# Reshaping a minibinder against FdhD

The target was the formate dehydrogenase accessory sulfurtransferase FdhD, from Gammaproteobacteria.

Target sequence: TSGCGLCGVEALEQALPKLDILDPVPLPPAEHFIDIRNRIEQAQQMARISGALHAALYFDSEGNALICREDIGRHNALDKLIGALQHAGIDSRCGFTVANSLFSLELIHKAVRARLGTLVSLSAPTALTVQWAIKHRLNLIHVPHRNAPRIYSPA

Starting minibinder: GKPLTAEELLKYLEENVNIEKIEDPTEELIVKKYIDKSSGNILAADIEFEETYEGSIVRVMVVLANGSLRAVKLRLDQEDVAEKIVEFLNN

Folding the sequences together gives this model.
Amino acid sequence: TSGCGLCGVEALEQALPKLDILDPVPLPPAEHFIDIRNRIEQAQQMARISGALHAALYFDSEGNALICREDIGRHNALDKLIGALQHAGIDSRCGFTVANSLFSLELIHKAVRARLGTLVSLSAPTALTVQWAIKHRLNLIHVPHRNAPRIYSPA
Amino acid sequence: GKPLTAEELLKYLEENVNIEKIEDPTEELIVKKYIDKSSGNILAADIEFEETYEGSIVRVMVVLANGSLRAVKLRLDQEDVAEKIVEFLNN
């Protein structure tokens, strides 16, 4: 199946590609985060038909929600978004990518490999993911529910 | 025995491998660092649970001392999931 890739397989070990350190990109302007949680929710509601739990969204260099992809699995949601960016010919170094769930280390790895410039998390990131983002020069921002965005990378 | 819950699997791993747990309160992601000091090969491990169309899976990703990454995916409901993860972490 297209779900997790484990149909008929008891374990699937993967060798993950070695990452290059990204060229740094500017953080999105602070005004792009005004009312951002509501704008994310609106974009998700427009896309949410199946009751899927996870979404990945892309906001363009002007701060507008341009793409939203949902899936029951957060890895699939991000994969769908990355595929949509590639198909549209969008330079993923610009703008920012949002996930409505916590970024695992594997998701951070995927983001760096896809050359996403800036990730925005609605959950506080773990220390390990922050260290990894800093190491690879991936911008990482946490948007708390009612507070100003917090920049975790660059340090 | 019977299939483990994510919570039971993490408890098993804590008792059978040398890891420290940093819990994500959402329970979809559990971050852990430092596995198996005796080998010195693994700097950190990230253990993540994910729902899929085929059921719950566990993803384990390790950061090796040389900066490389290894990952494995397993179904949470498979009988030998705990043993397979221990084997993966010990390699």
């Amino acid at each position: 199946t297209s779900g997790c890739g484990l149909c008929g397989v008891e374990a699937l070990e993967q060798a993950l590609p070695k990452l290059d350190i990204l060229d740094p990109v500017p953080l999105p302007p602070a005004e792009h985060f005004i009312d951002i949680r509501n704008r994310i929710e609106q974009a998700q509601q427009m896309a949410r038909i199946s009751g899927a739990l996870h979404a990945a969204l892309y906001f363009d260099s002007e701060g507008n929600a341009l793409i939203c992809r949902e899936d029951i699995g957060r890895h699939n949601a991000l994969d769908k978004l990355i595929g949509a960016l590639q198909h549209a010919g969008i330079d993923s170094r610009c703008g920012f990518t949002v996930a409505n769930s916590l970024f695992s280390l594997e998701l951070i790895h995927k983001a760096v490999r896809a050359r996403l410039g800036t990730l925005v998390s609605l959950s506080a990131p773990t220390a390990l993911t922050v260290q990894w983002a800093i190491k690879h020069r991936l911008n990482l921002i946490h948007v708390p529910h009612r507070n100003a965005p917090r920049i975790y990378s660059p340090a | 025995g019977k299939p483990l819950t994510a919570e039971e699997l993490l408890k098993y791993l804590e008792e059978n491998v040398n890891i420290e747990k940093i819990e994500d309160p959402t329970e979809e992601l559990i971050v852990k660092k430092y596995i198996d000091k005796s080998s010195g090969n693994i700097l950190a491990a990230d253990i993540e649970f994910e729902e899929t169309y085929e059921g719950s899976i566990v993803r384990v990703m390790v950061v090796l001392a040389n900066g490389s990454l290894r990952a494995v995916k397993l179904r949470l409901d498979q009988e030998d999931v705990a043993e397979k993860i221990v084997e993966f972490l010990n390699n």

Nothing was tested at the bench, so every structure and binding effect here is a model's prediction.

## The third strand and its surroundings

The first design, D46E+E54I, came out ahead of the start in the prediction. On the binder's third strand, E46 kept aspartate's contact and backbone hydrogen bond with target L105, and its longer side chain also reached S104. In a binder loop, I54 only grazed target C4 and C7, where glutamate had rested. The extra reach may have helped, but neither replacement was tried alone. Both were carried forward.

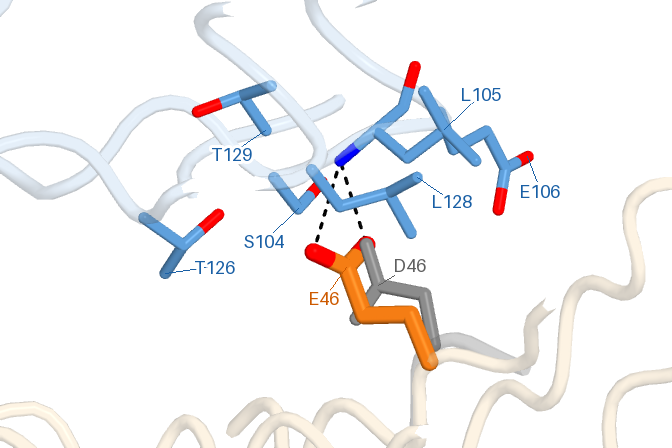
Binder D46E beside target S104, L105 and E106, with the old side chain gray, the new one orange and target residues blue. The close-ups each come from a single predicted structure, whose polar contacts are dashed; the text goes by what most predictions agree on, which may be fewer bonds.

G67A+F88W came out far behind the best design so far in the prediction. Binder G67, on the fifth strand, had skimmed target W132, while F88, on the second helix, had leaned against target E13. Both replacements added bulk, so crowding was possible, but the model could not place this binder reliably enough to show it.

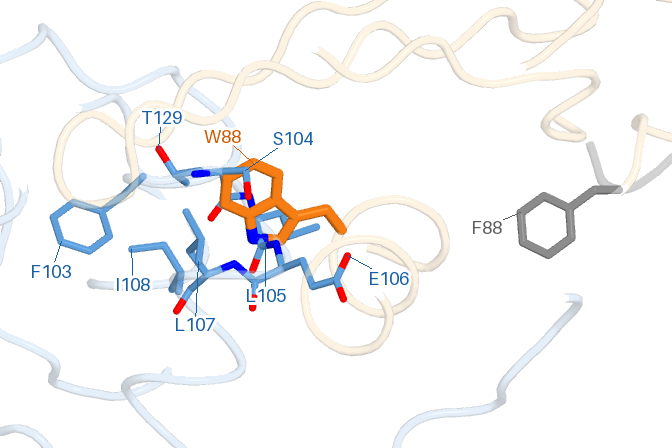
Binder F88W overlaid on the earlier pose, with target F103 through I108 and T129 drawn.

With E28M+F49L, the prediction was about level, and neither replacement was kept. Binder loop residue E28 had touched target S101 and L102 and hydrogen-bonded to the L102 backbone; methionine found no lasting partner. On the third strand, L49 preserved phenylalanine's backbone hydrogen bond to target R74. That bond needs no aromatic ring, which may explain the tolerance for leucine.

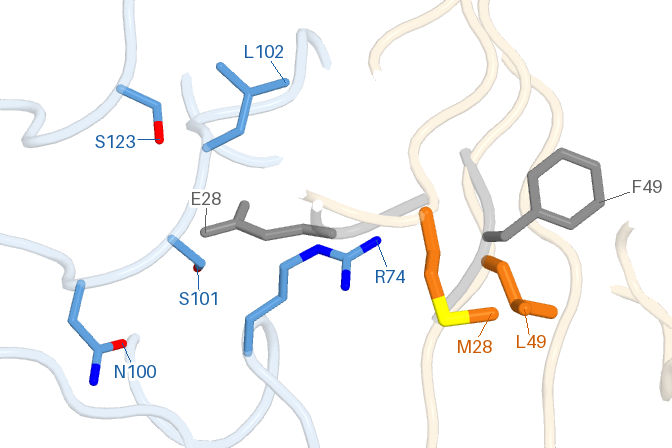
Binder E28M+F49L with target R74, S101 and L102.

The prediction put E51I+G67I+L74M far behind the best design so far. On the binder's strands, E51 had brushed target I72 and G73, G67 had lain just within reach of target W132, and L74 had lacked a consistent partner. These sparse contacts did not explain the result, and the new placement was too uncertain to interpret.

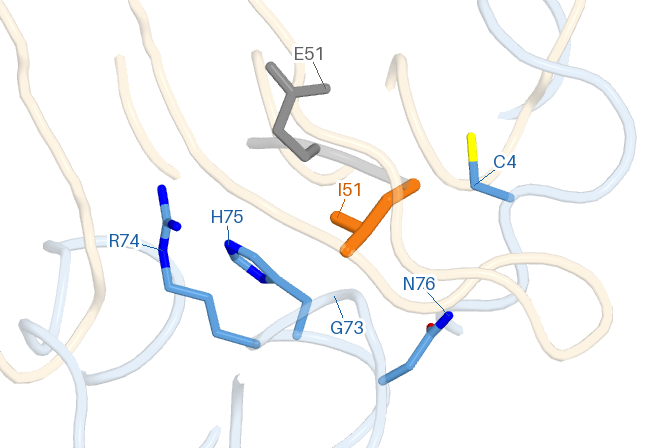
Binder E51I overlaid on the earlier pose, near target G73, R74 and H75.

## Around the target's E106 and E13

R59Y+A71Q+R75N came out behind in the prediction. Binder R59, on the fourth strand, had lain against target H75 and formed a salt bridge with E106. Tyrosine touched both but could not supply the positive charge. On the fifth strand, Q71 kept alanine's backbone pairing with target Q14, added hydrogen bonds to Q14 and E106, and reached L16. Binder N75 lost arginine's faint contact with target C7. The missing salt bridge plausibly outweighed the gains.

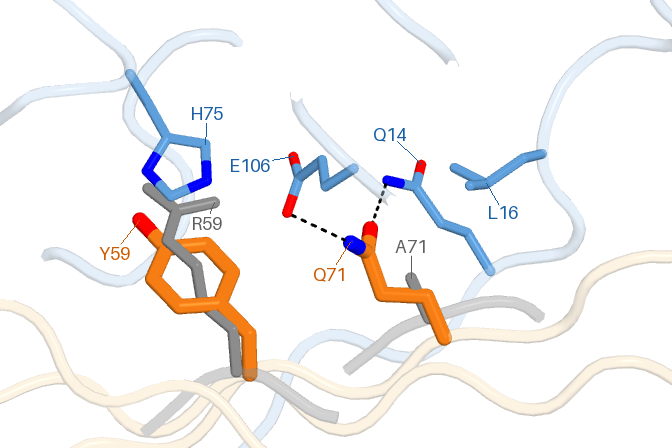
Binder A71Q+R59Y with target Q14, L16, H75 and E106.

For E46N+Y53F+R70Y, the predicted result was far behind the best design so far. The shorter binder N46 held on to target L105 but no longer reached S104. In the binder loop, F53 sat more fully against target I72 than tyrosine had. On the fifth strand, Y70 traded arginine's salt bridge with target E13 for contact with A15. Either the shorter reach or the lost charge pair could have contributed.

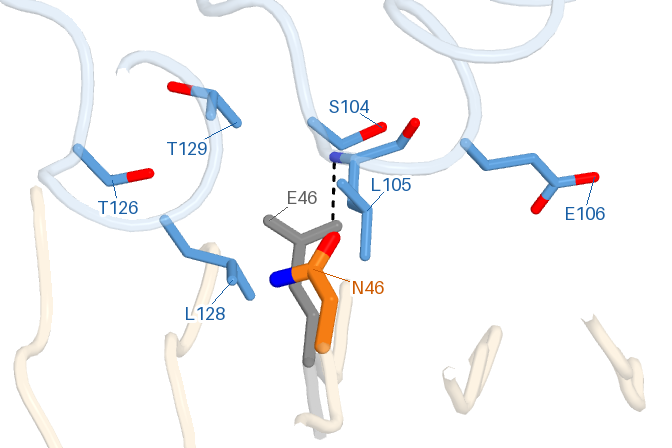
Binder E46N beside target S104, L105 and E106.

E28V+N66F+R70H landed far behind in the prediction. The binder had been using E28 to contact target S101 and L102, loop residue N66 to graze target K18, and R70 to pair with target E13. No dependable arrangement emerged for the new design. Histidine is mostly neutral at physiological pH, so it was probably a poor stand-in for arginine, although the other replacements may also have mattered.

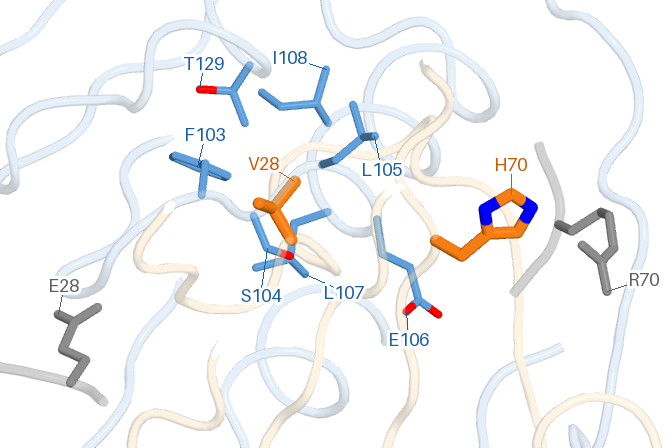
Binder E28V+R70H overlaid on the earlier pose, with target F103 through I108 and T129 drawn.

E28L+E50W+L69M finished far behind the best design so far in the prediction. Besides removing binder E28, it altered two well-connected strand positions. Binder E50 had nestled against target G73 and H75, hydrogen-bonding to the backbone of R74 and H75. Binder L69 had paired with the backbone of target L16 and fitted among L16, H109 and W132. Tryptophan cannot reproduce a carboxylate's hydrogen bonding, which suggested one cause, but the binder's position was too uncertain to check.

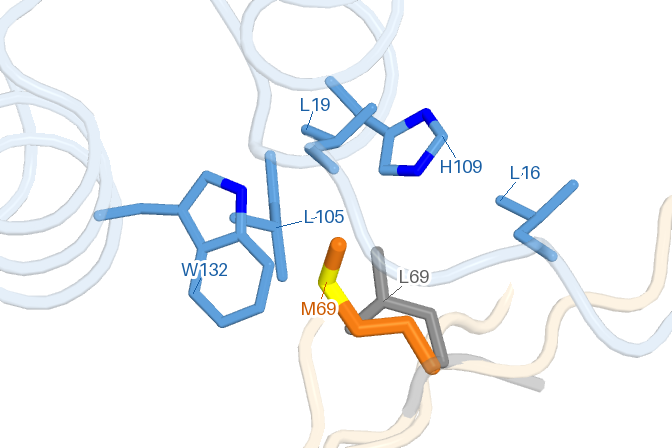
Binder L69M overlaid on the earlier pose, with target L16, H109 and W132.

The prediction placed T52H+R59H behind. In the binder loop, H52 made a hydrogen bond to target N76, where threonine had only skimmed I72. Binder H59 stayed against target H75, but offered E106 a hydrogen bond in place of a salt bridge. Binder V63 also moved from target W132 to L128. As with tyrosine, keeping contact from position 59 seemed an inadequate substitute for keeping its charge.

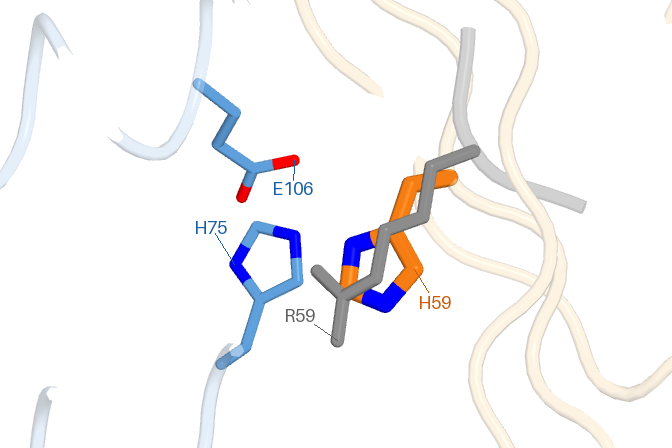
Binder R59H with target H75 and E106.

## The target's R74, H75 and neighboring surface

E28A+I30V+E48V came out far behind in the prediction. Binder A28 retained only a trace of contact with target L102, and V30, on the second strand, gave up isoleucine's contacts with R74 and L102 for a graze of T126. On the third strand, binder E48 had formed a salt bridge with target R74 and hydrogen bonds with H75 and S104. Valine could make none of these, and binder F49 lost its backbone bond to target R74 too. New polar contacts from binder E27, E50 and R59 apparently did not compensate.

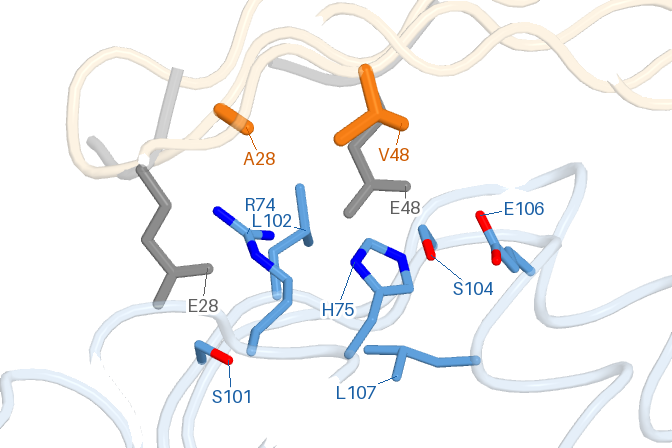
Binder E48V+E28A with target R74, H75, L102 and S104.

E28M+V63A came out roughly even with the best design so far in the prediction, and was not kept. Binder M28 left target S101 and L102 and just brushed R74. On the fourth strand, A63 only grazed target L105 and W132, whereas valine had rested against W132. Binder Q78 meanwhile gained contact with target E10. This second level result with methionine suggested that glutamate was dispensable at binder position 28.

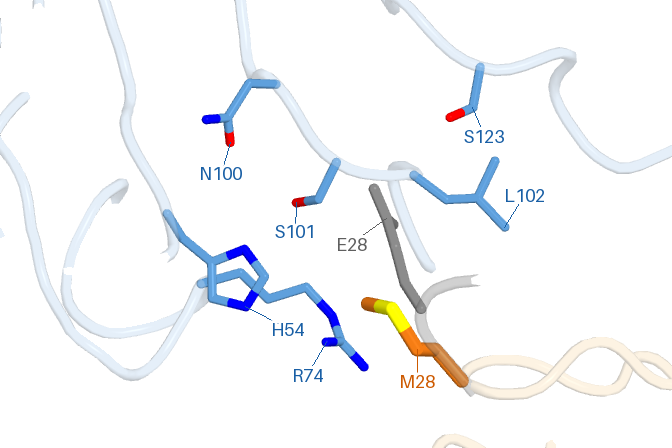
Binder E28M with target R74, S101 and L102.

F49A+E50Q+L69A ended up behind in the prediction. Binder A49 lost the backbone hydrogen bond to target R74 that leucine had preserved, so side-chain size may have mattered indirectly. Binder Q50 still touched target H75 but lost G73 and the hydrogen bonds to the target backbone. Binder A69 kept its hold on target L16 yet fell short of H109 and W132. Each replacement thinned the interface, and their costs could not be separated.

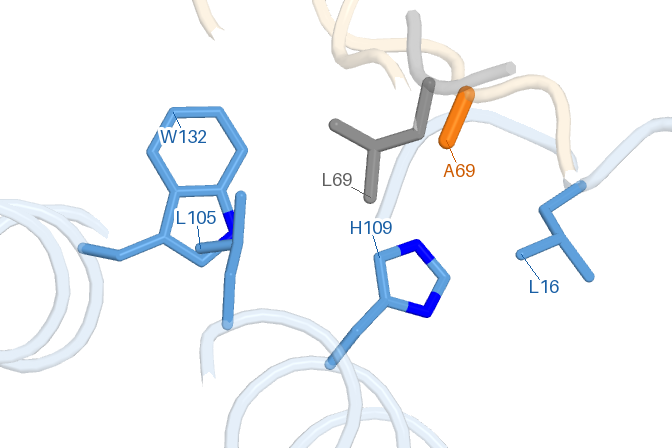
Binder L69A with target L16, L105, H109 and W132.

In the prediction, I57D+R59Q fell far behind the best design so far. Both replacements lay on the binder's fourth strand, where I57 had lightly touched target C4 and R59 had engaged H75 and E106. Together they removed a positive charge and added a negative one, plausibly a poor match for target E106. The model gave no trustworthy placement to confirm this.

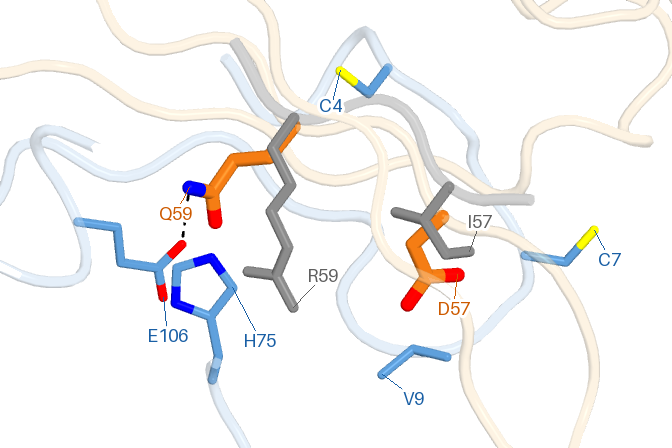
Binder R59Q+I57D with target C4, C7, H75 and E106.

## The flanks and the polar center

K32I+N41D+K84A came out far ahead in the prediction. On the binder's second strand, I32 lost lysine's contact with target T126, while position 41 had no regular partner before or after. On the second helix, A84 settled against target L6 and V9, which lysine had not engaged. A small nonpolar side chain may have let the helix approach that hydrophobic patch, though no design isolated it.

The whole binder also shifted. Its E23 gained a hydrogen bond to the backbone of target A127, its V31 met L128, and its Q78 met V9. Binder V63 left target W132, and binder L69 lost its backbone pairing with L16. All three replacements were carried forward in the new best design so far.

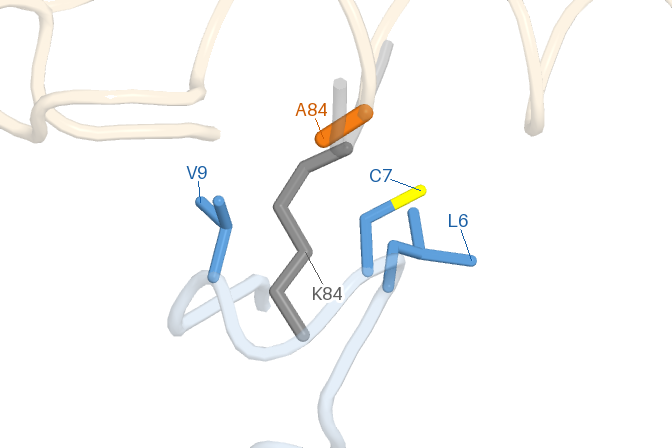
Binder K84A with target L6, C7 and V9.

Against this new reference, E48Q+Y53K came out far behind in the prediction. Binder K53 touched target I72, as tyrosine had. Binder Q48 hydrogen-bonded to target R74 and H75 but lost the salt bridge and the bond to S104, and binder F49 again lost its backbone bond to R74. Glutamine nearly matches glutamate in shape, so this result, alongside the one with valine, suggested that the negative charge mattered despite the nearby target E106.

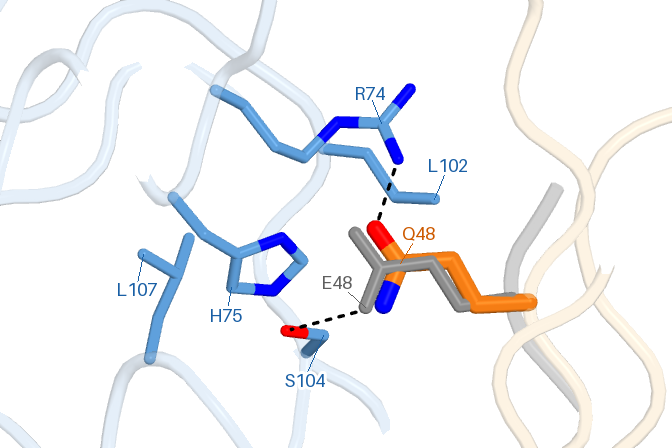
Binder E48Q with target R74, H75, L102 and S104.

The prediction left Y53E+R59Y+A71R behind the best design so far. Binder E53 lost tyrosine's contact with target I72 and brought a negative charge close to target D71. Binder Y59 again touched target H75 and E106 without a salt bridge. Binder R71 kept alanine's contacts with target Q14 and L16 and formed its own salt bridge with E106. Relocating the charge was evidently insufficient in this combination, perhaps because of repulsion at binder position 53.

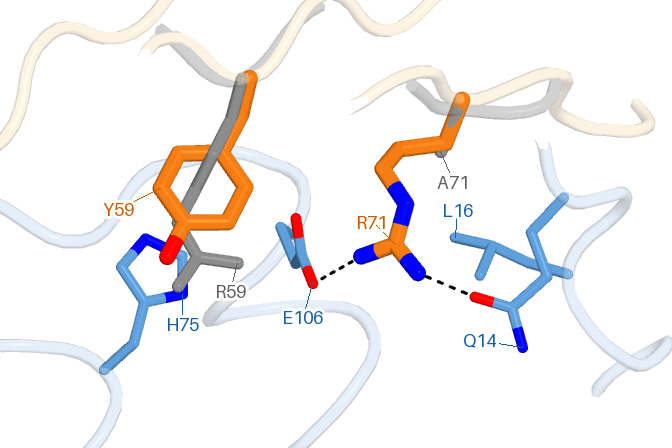
Binder A71R+R59Y with target Q14, L16, H75 and E106.

## What the target asks of a binder

The overall best design carried D46E+E54I+K32I+N41D+K84A. It came out far ahead of the start in the prediction, with a confidently modelled interface.

Final minibinder: GKPLTAEELLKYLEENVNIEKIEDPTEELIVIKYIDKSSGDILAAEIEFEETYIGSIVRVMVVLANGSLRAVKLRLDQEDVAEAIVEFLNN

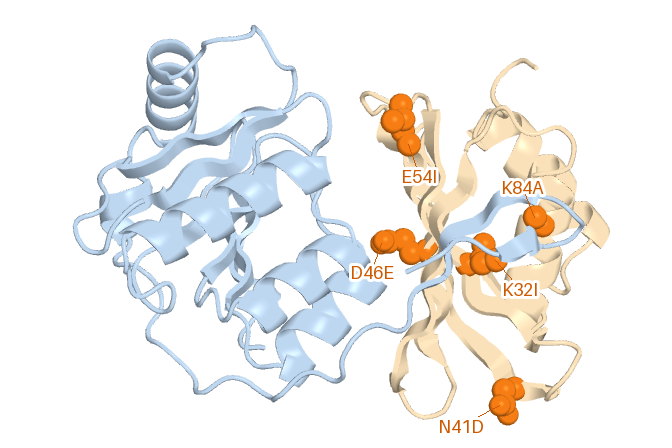
The whole final complex, with the target pale blue, the binder pale orange and side chains that differ from the start shown as orange spheres.

The predictions favored a polar center with matched charges: binder E48 facing target R74, H75 and S104, binder R59 paired with target E106, and binder R70 with target E13. They also favored glutamate at binder position 46, reaching target S104 and L105, and at 50, bonding to the backbone of R74 and H75. Backbone hydrogen bonds joined binder 49, 71 and 73 to target R74, Q14 and L12, respectively.

Around that center, the favored side chains were nonpolar: leucine at binder 69 against target L16, H109 and W132, and a small alanine at binder 84 against target L6 and V9. Methionine at binder 28, leucine at 49 and alanine at 63 appeared tolerable.

The predictions argued against neutralizing binder 48, 50, 59 or 70, enlarging G67, or placing an acid near target D71. Because every design combined replacements, these remained inferences, best supported at binder 48 and 59, where different substitutes repeatedly lost a salt bridge and came out behind in the prediction.